Researcher: The target is a CARDB domain-containing protein from Paenibacillus.

Target sequence: MKIKTSAKRVLKSRTMKSKVNTLLKKQVQVKNTTSNVRSTGVLKKNPSTTVAHTEVMNRGSSPVTVTVMVFNWDSNSPVRIGNNTVTIPANTLRFFNTNLTGVDDHYEVVVILPTTSNVIVNHFGTAGNVPQVGNVVLDRDFISIML

Starting minibinder: DDEFTEDEKALIREILRVLKKLAEQIEKRYGLKAYASEGGIVIRSFANDLEEIIEFNFDPGSPGSPGSPIANYTPDQALDYIDSKLDELLRLLQ

This is the structural model for those sequences.
């Protein structure tokens, strides 16, 4: 008999609709938290580099949500060309790829992490999956910034 | 059973739309600082989870591997997760 399972899911959907309506009435407040915002700085793009490839390794015991952004700086001001958020399971590696089409000369990678010590970020500007000279930034060379 | 109903799919898509709107609003108001805030992080991670649920469960022809374990939940598990995340957001937003 499916009535019990189907009724439960219908009630849950009604509850969630009510919560969404309540959520729409709320204002989002920015609470200044200590999330780690890390940047490669502005990199001089190797002419051969076609992909901003960033690897994020979670050696922690719980999932972590990470955001990776890529900015084109050719105009001396940032134009965001990549903005990806991924939840990374414990003891897992994930890749972030942004095509650098349209970036002639300068780009930056910004990574937003929770405040944990068990997440390692390495950036590789690549051509055909080969890291390119001048476009590699390993975890310890990222700069922590306050936004 | 093991499939989302059309009403549930529509609800999940509506929740995603609302989360994206909220994310845009806080970014417009607070700039990149919004991304480092607890609310901003939760909004974006939740939106990502919903996108993966949609990608890997609403259209079985989708390529690739999910990054979030939530994408592999049964509909019951996914709805329970979504419900709890709405509660979390309601607590974070005043």
């Amino acid at each position: 008999m499916k009535i019990k399972t189907s009724a439960k899911r219908v009630l849950k959907s009604r509850t969630m609709k009510s919560k969404v309506n309540t959520l729409l009435k709320k204002q989002v407040q920015v609470k200044n938290t200590t999330s780690n915002v890390r940047s490669t700085g502005v990199l001089k793009k190797n002419p051969s580099t076609t992909v901003a490839h960033t690897e994020v390794m979670n050696r922690g015991s719980s999932p972590v949500t990470v955001t990776v952004m890529v900015f084109n700086w050719d105009s001396n001001s940032p134009v965001r060309i990549g903005n990806n958020t991924v939840t990374i399971p414990a003891n897992t590696l994930r890749f972030f790829n942004t095509n650098l089409t349209g970036v002639d000369d300068h780009y930056e990678v910004v990574v937003i992490l929770p405040t944990t010590s068990n997440v390692i970020v390495n950036h590789f500007g690549t051509a055909g999956n080969v890291p390119q000279v001048g476009n590699v930034v390993l975890d310890r060379d990222f700069i922590s910034i306050m936004l | 059973d093991d499939e989302f109903t059309e009403d549930e799919k529509a609800l999940i898509r509506e929740i995603l739309r609302v989360l994206k709107k909220l994310a845009e609003q806080i970014e417009k108001r607070y700039g990149l600082k919004a991304y480092a805030s607890e609310g901003g992080i939760v909004i974006r991670s939740f939106a990502n989870d919903l996108e993966e649920i949609i990608e890997f469960n609403f259209d079985p022809g989708s390529p690739g591997s999910p990054g979030s374990p939530i994408a592999n939940y049964t509909p019951d598990q996914a709805l329970d997760y979504i419900d709890s995340k709405l509660d979390e957001l309601l607590r974070l937003l005043q």

Modeller: All structures and binding outcomes here are computed predictions, not assay results.

Researcher: What does the first swap, D to E at binder position 76, do?

Modeller: Predicted binding is about the same, so the starting design remains the current lead. D76 lies against target R9 and forms a salt bridge with it. E76 has no lasting contact, suggesting that bridge is dispensable.

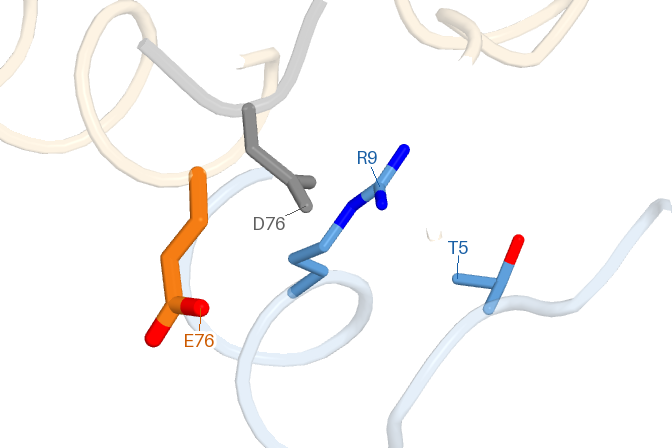
D to E at position 76 near target T5 and R9, with the old side chain gray, the new orange and target residues blue. Here and below, any dashes link polar atoms that lie close in one sampled model; a bond that most other predictions lack is treated as absent in the text.

Researcher: What about T to V at position 5 with K to L at 33?

Modeller: The pair performs similarly in silico and is not kept. Either residue at 5 only grazes target R9. Position 33 trades target N32 for V30, a suitable nonpolar partner for leucine, without evident benefit.

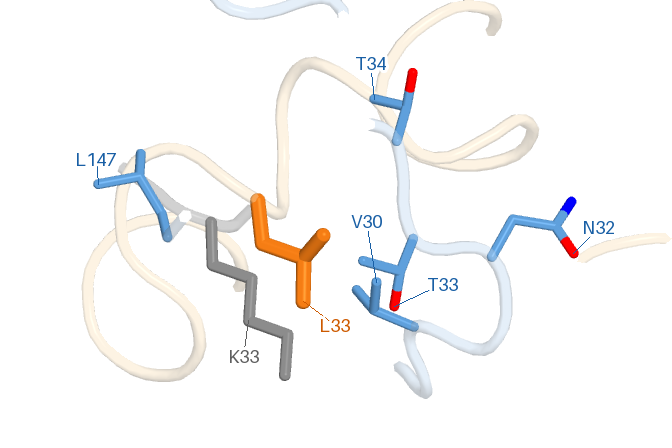
K to L at position 33, near target V30 and N32.

Researcher: And V to T at position 18, G to Q at 39 and I to Q at 41?

Modeller: This is predicted to bind better and becomes the current lead. T18 keeps target L24 and adds V20. Where glycine had no regular partner, Q39 rests on target V28 and hydrogen-bonds to the Q29 backbone. Q41 hydrogen-bonds to target S35, which isoleucine only brushed. The amides plausibly help, but no swap is isolated.

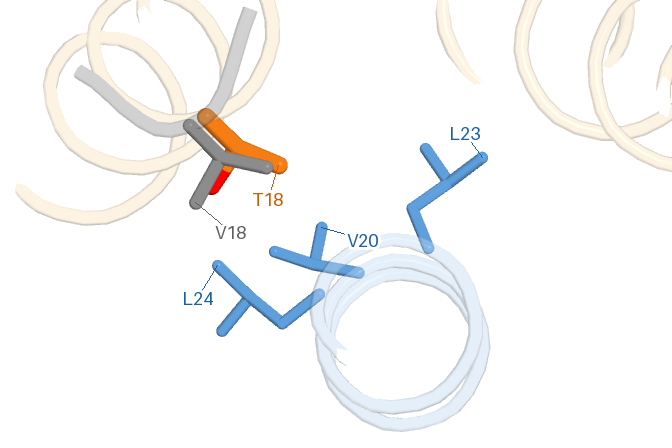
V to T at position 18, near target V20, L23 and L24.

Researcher: How about D to P at position 1, I to V at 26 and L to F at 93?

Modeller: Predicted binding hardly moves, and the current lead stays. Proline loses a backbone hydrogen bond to target R9, and the shorter valine keeps target V28 but loses V30. Phenylalanine reaches target K26 as well as V28, perhaps compensating.

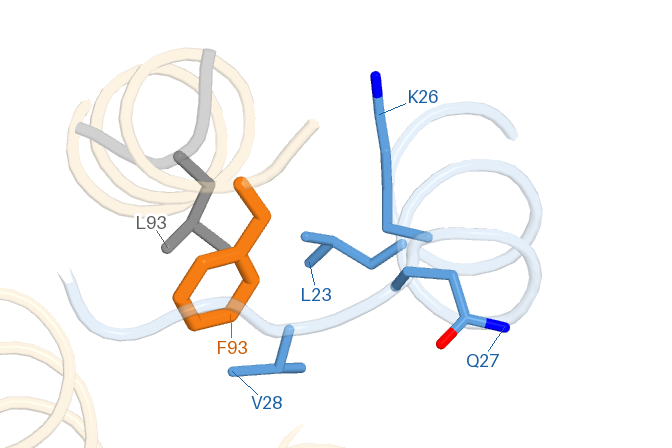
L to F at position 93, near target K26 and V28.

Researcher: What does F to Y at position 4 do?

Modeller: It outperforms the current lead in silico and is carried forward. Both rings merely skim target R9, so local contacts do not explain the gain. Elsewhere, binder K33, S68 and P69 pick up target L147, T87 and P63, respectively.

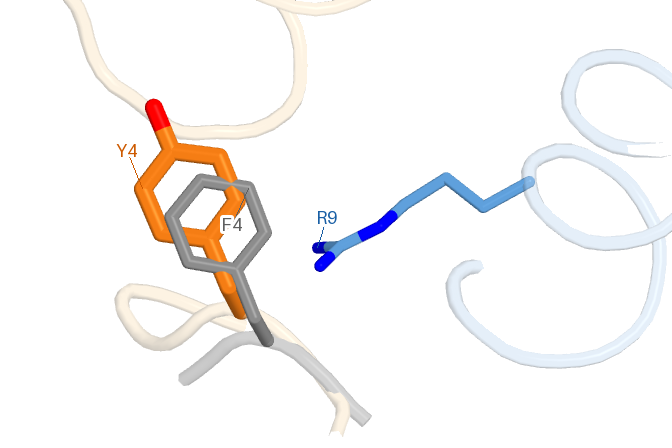
F to Y at position 4, near target R9.

Researcher: What of K to E at position 33, Y to E at 35 and D to E at 76?

Modeller: Predicted binding is weaker, so the swaps are dropped. E33 keeps target V30 but loses T33 and L147. E35 replaces a hydrogen bond to target R80 with a salt bridge, but gives up target M69. Position 76 shifts its bridge from target R9 to K8. That swap was neutral alone, which points toward 33 or 35.

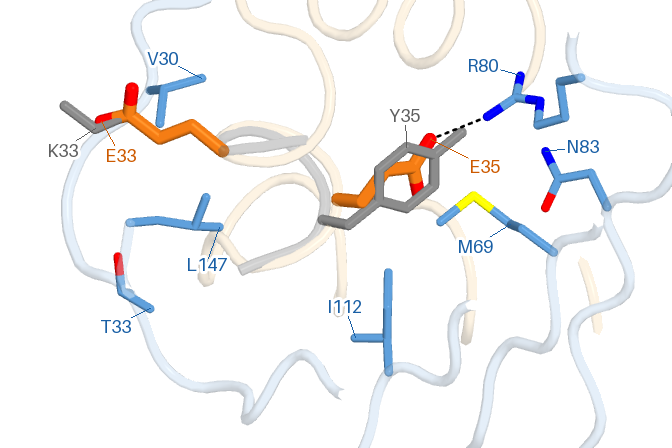
Y to E at position 35 and K to E at 33, near target V30, M69, R80 and I112.

Researcher: And I to K at position 15 with Y to G at 35?

Modeller: The pair is predicted to bind far worse and is discarded. Glycine removes the ring that covered target M69 and I112 and hydrogen-bonded to R80. Lysine adds target M16 and K17 to isoleucine's partner V20, bringing positive charge near nonpolar residues and another lysine. Either change could be costly.

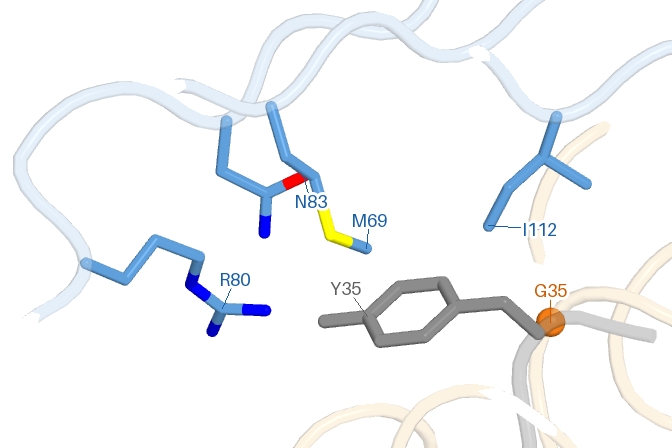
Y to G at position 35, near target M69, R80 and I112.

Researcher: How does G to D at position 67 fare?

Modeller: It is computed to be unfavorable, so glycine stays. G67 lightly touches target P63, T87 and P89, while aspartate finds no stable partner. Binder Y35 also loses its hydrogen bond to target R80. The loop may need glycine's flexibility.

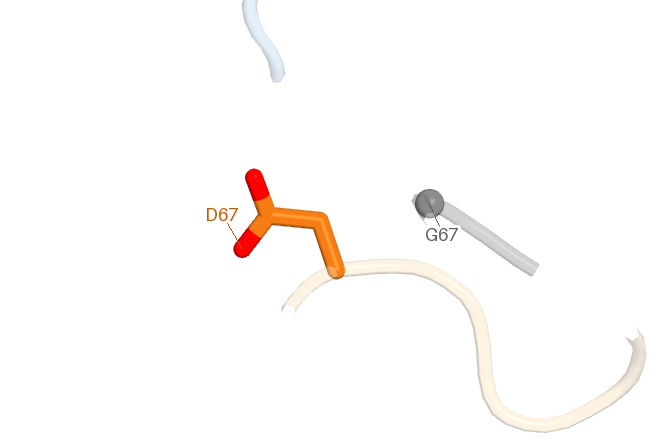
G to D at position 67, with the old binder laid onto the new pose and no target residue close enough to draw.

Researcher: What about D to I at position 1 and Y to G at 4?

Modeller: This underperforms in silico and is set aside. D1 touched target K4 and made a backbone hydrogen bond to target R9; neither new residue holds a contact. Binder E3 loses its bond to target R9 too. Since proline was tolerated at 1, the missing ring at 4 seems the likelier cause.

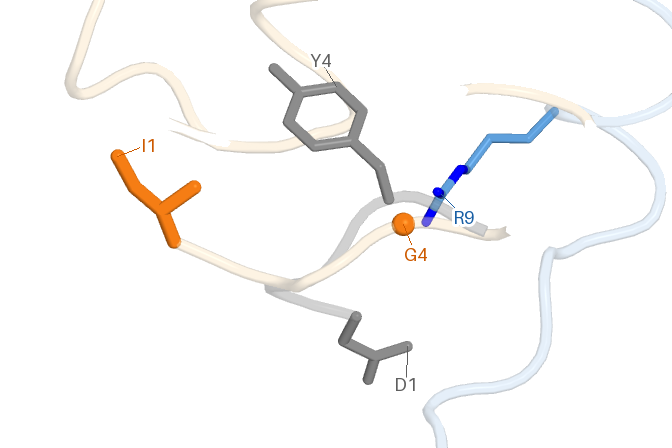
D to I at position 1 and Y to G at 4 near target R9, with the old binder laid onto the new pose.

Researcher: And R to L at position 44 with D to F at 87?

Modeller: Predicted binding is stronger, making this the current lead. Position 44 exchanges a hydrogen bond to target T67 for packing against T85. F87 gives up the salt bridge to target K19 but still lies against it. Threonine's methyl group and lysine's carbon chain can suit nonpolar partners, though neither swap can be credited alone.

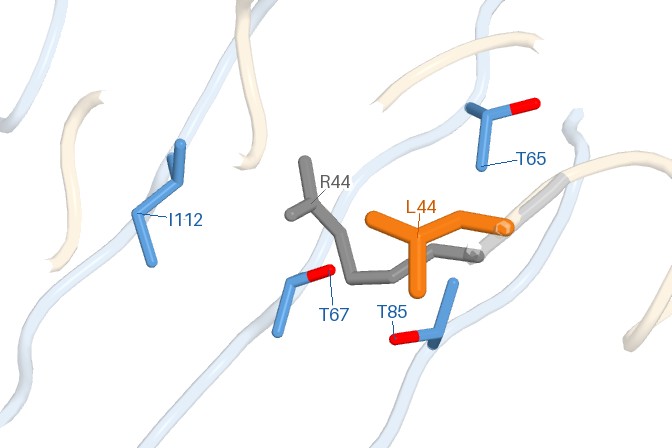
R to L at position 44, near target T67 and T85.

Researcher: What comes of Q to E at position 25, I to V at 26 and Q to F at 41?

Modeller: Predicted binding is far weaker, and the current lead stands. The variant cannot be placed reliably, so only the old contacts are informative. Q25 hydrogen-bonded to the target backbone at K26 and V28, and Q41 at T65; neither replacement side chain normally donates such bonds. Valine at 26 was tolerated earlier, making it less suspect.

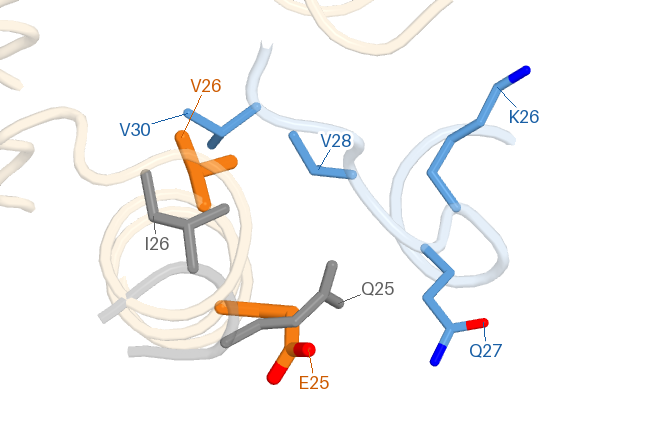
Q to E at position 25 and I to V at 26 near target K26, V28 and V30, with the variant laid onto the earlier pose.

Researcher: How about L to Y at position 44?

Modeller: It is predicted to bind worse, so leucine remains. Both touch target T85, but with tyrosine, binder Q41 loses its hydrogen bond to target T65, and binder S45 and N48 lose packing on target T65 and V86. The larger ring may nudge this helix away from the strands.

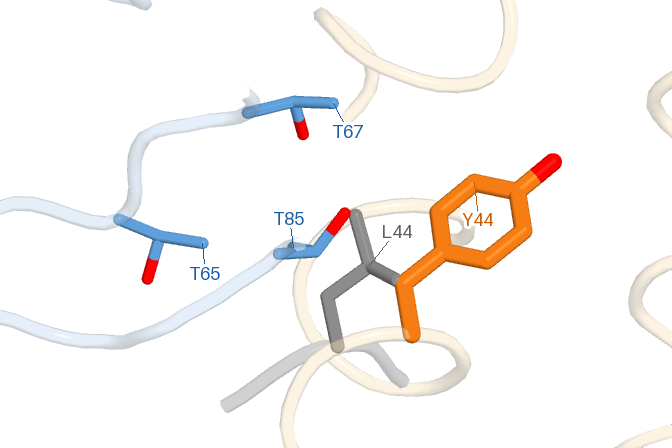
L to Y at position 44, near target T65, T67 and T85.

Researcher: What about a round with Y to T at position 35, Q to W at 41 and G to F at 67?

Modeller: It underperforms by a wide margin in silico and is dropped. No trustworthy bound arrangement emerges. Possible causes include losing the ring against target T67, M69 and I112, the amide bonded to target T65, or the loop's flexibility.

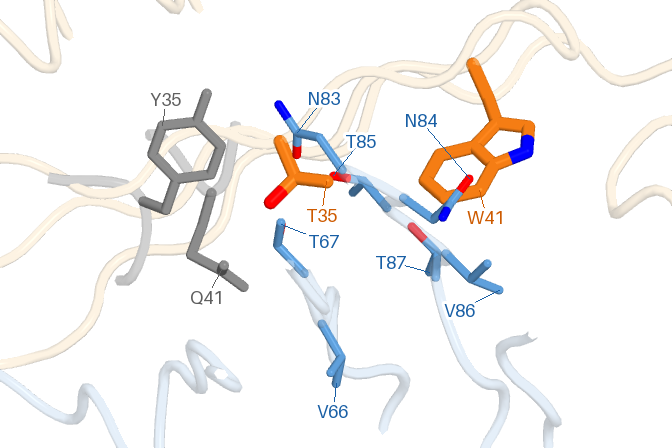
Y to T at position 35 and Q to W at 41 near target T67, N83 and T85, with the variant laid onto the earlier pose.

Researcher: And Q to L at position 41 with F to Y at 87?

Modeller: The pair is computed to be strongly unfavorable and is not kept. Either ring at 87 meets target K19. Leucine still touches target T65, but loses the backbone hydrogen bond there and the contact with target P114. That implicates position 41 without isolating it.

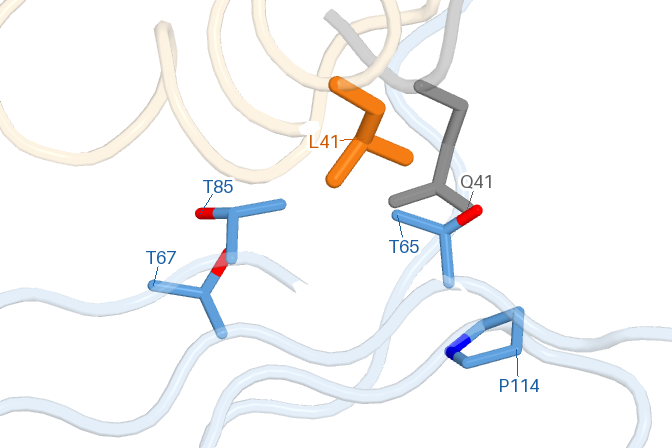
Q to L at position 41, near target T65 and P114.

Researcher: What does K to S at position 33 do?

Modeller: Predicted binding is essentially unchanged, so lysine stays. Packing moves from target T33 to S35, while the hydrogen bond with target L147 persists. That bond joins backbones, which may explain the tolerance.

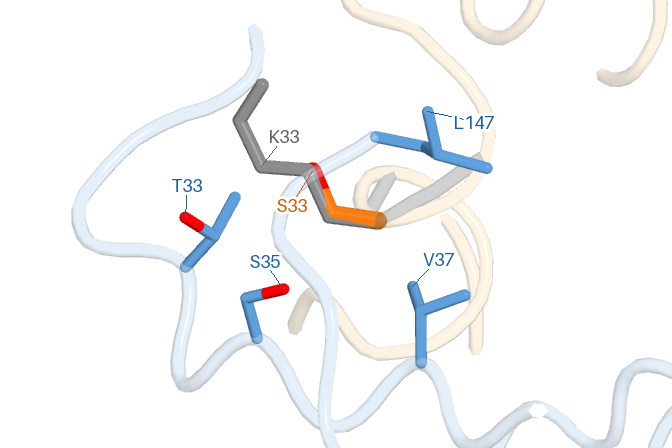
K to S at position 33, near target T33, S35 and L147.

Researcher: Which design is best overall?

Modeller: The one from round ten, predicted to bind far better than the start. It carries F to Y at position 4, V to T at 18, G to Q at 39, I to Q at 41, R to L at 44 and D to F at 87.

Final sequence: DDEYTEDEKALIREILRTLKKLAEQIEKRYGLKAYASEQGQVILSFANDLEEIIEFNFDPGSPGSPGSPIANYTPDQALDYIDSKLFELLRLLQ

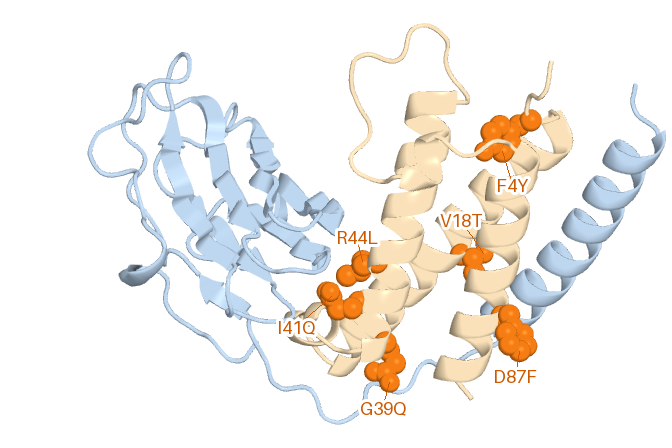
The final complex, with the target pale blue, the binder pale orange and side chains that differ from the start as orange spheres.

Researcher: What does this target want from a binder?

Modeller: The predictions favor a nonpolar face, including binder L11, I15, L79, I82, L86, L89 and L90, against the target helix at M16, V20 and L23. Acidic binder E8, D80 and D83 pair with target R9, K12 and K19. Most of these positions were never varied.

The swaps favor tyrosine at 4, glycine at 67 and leucine over tyrosine at 44. Combined swaps suggest an aromatic ring at 35 over target M69 and I112, and glutamines at 25 and 41 to bond with the target backbone. They argue against stripping the rings at 4 or 35, putting lysine at 15, or making 41 hydrophobic.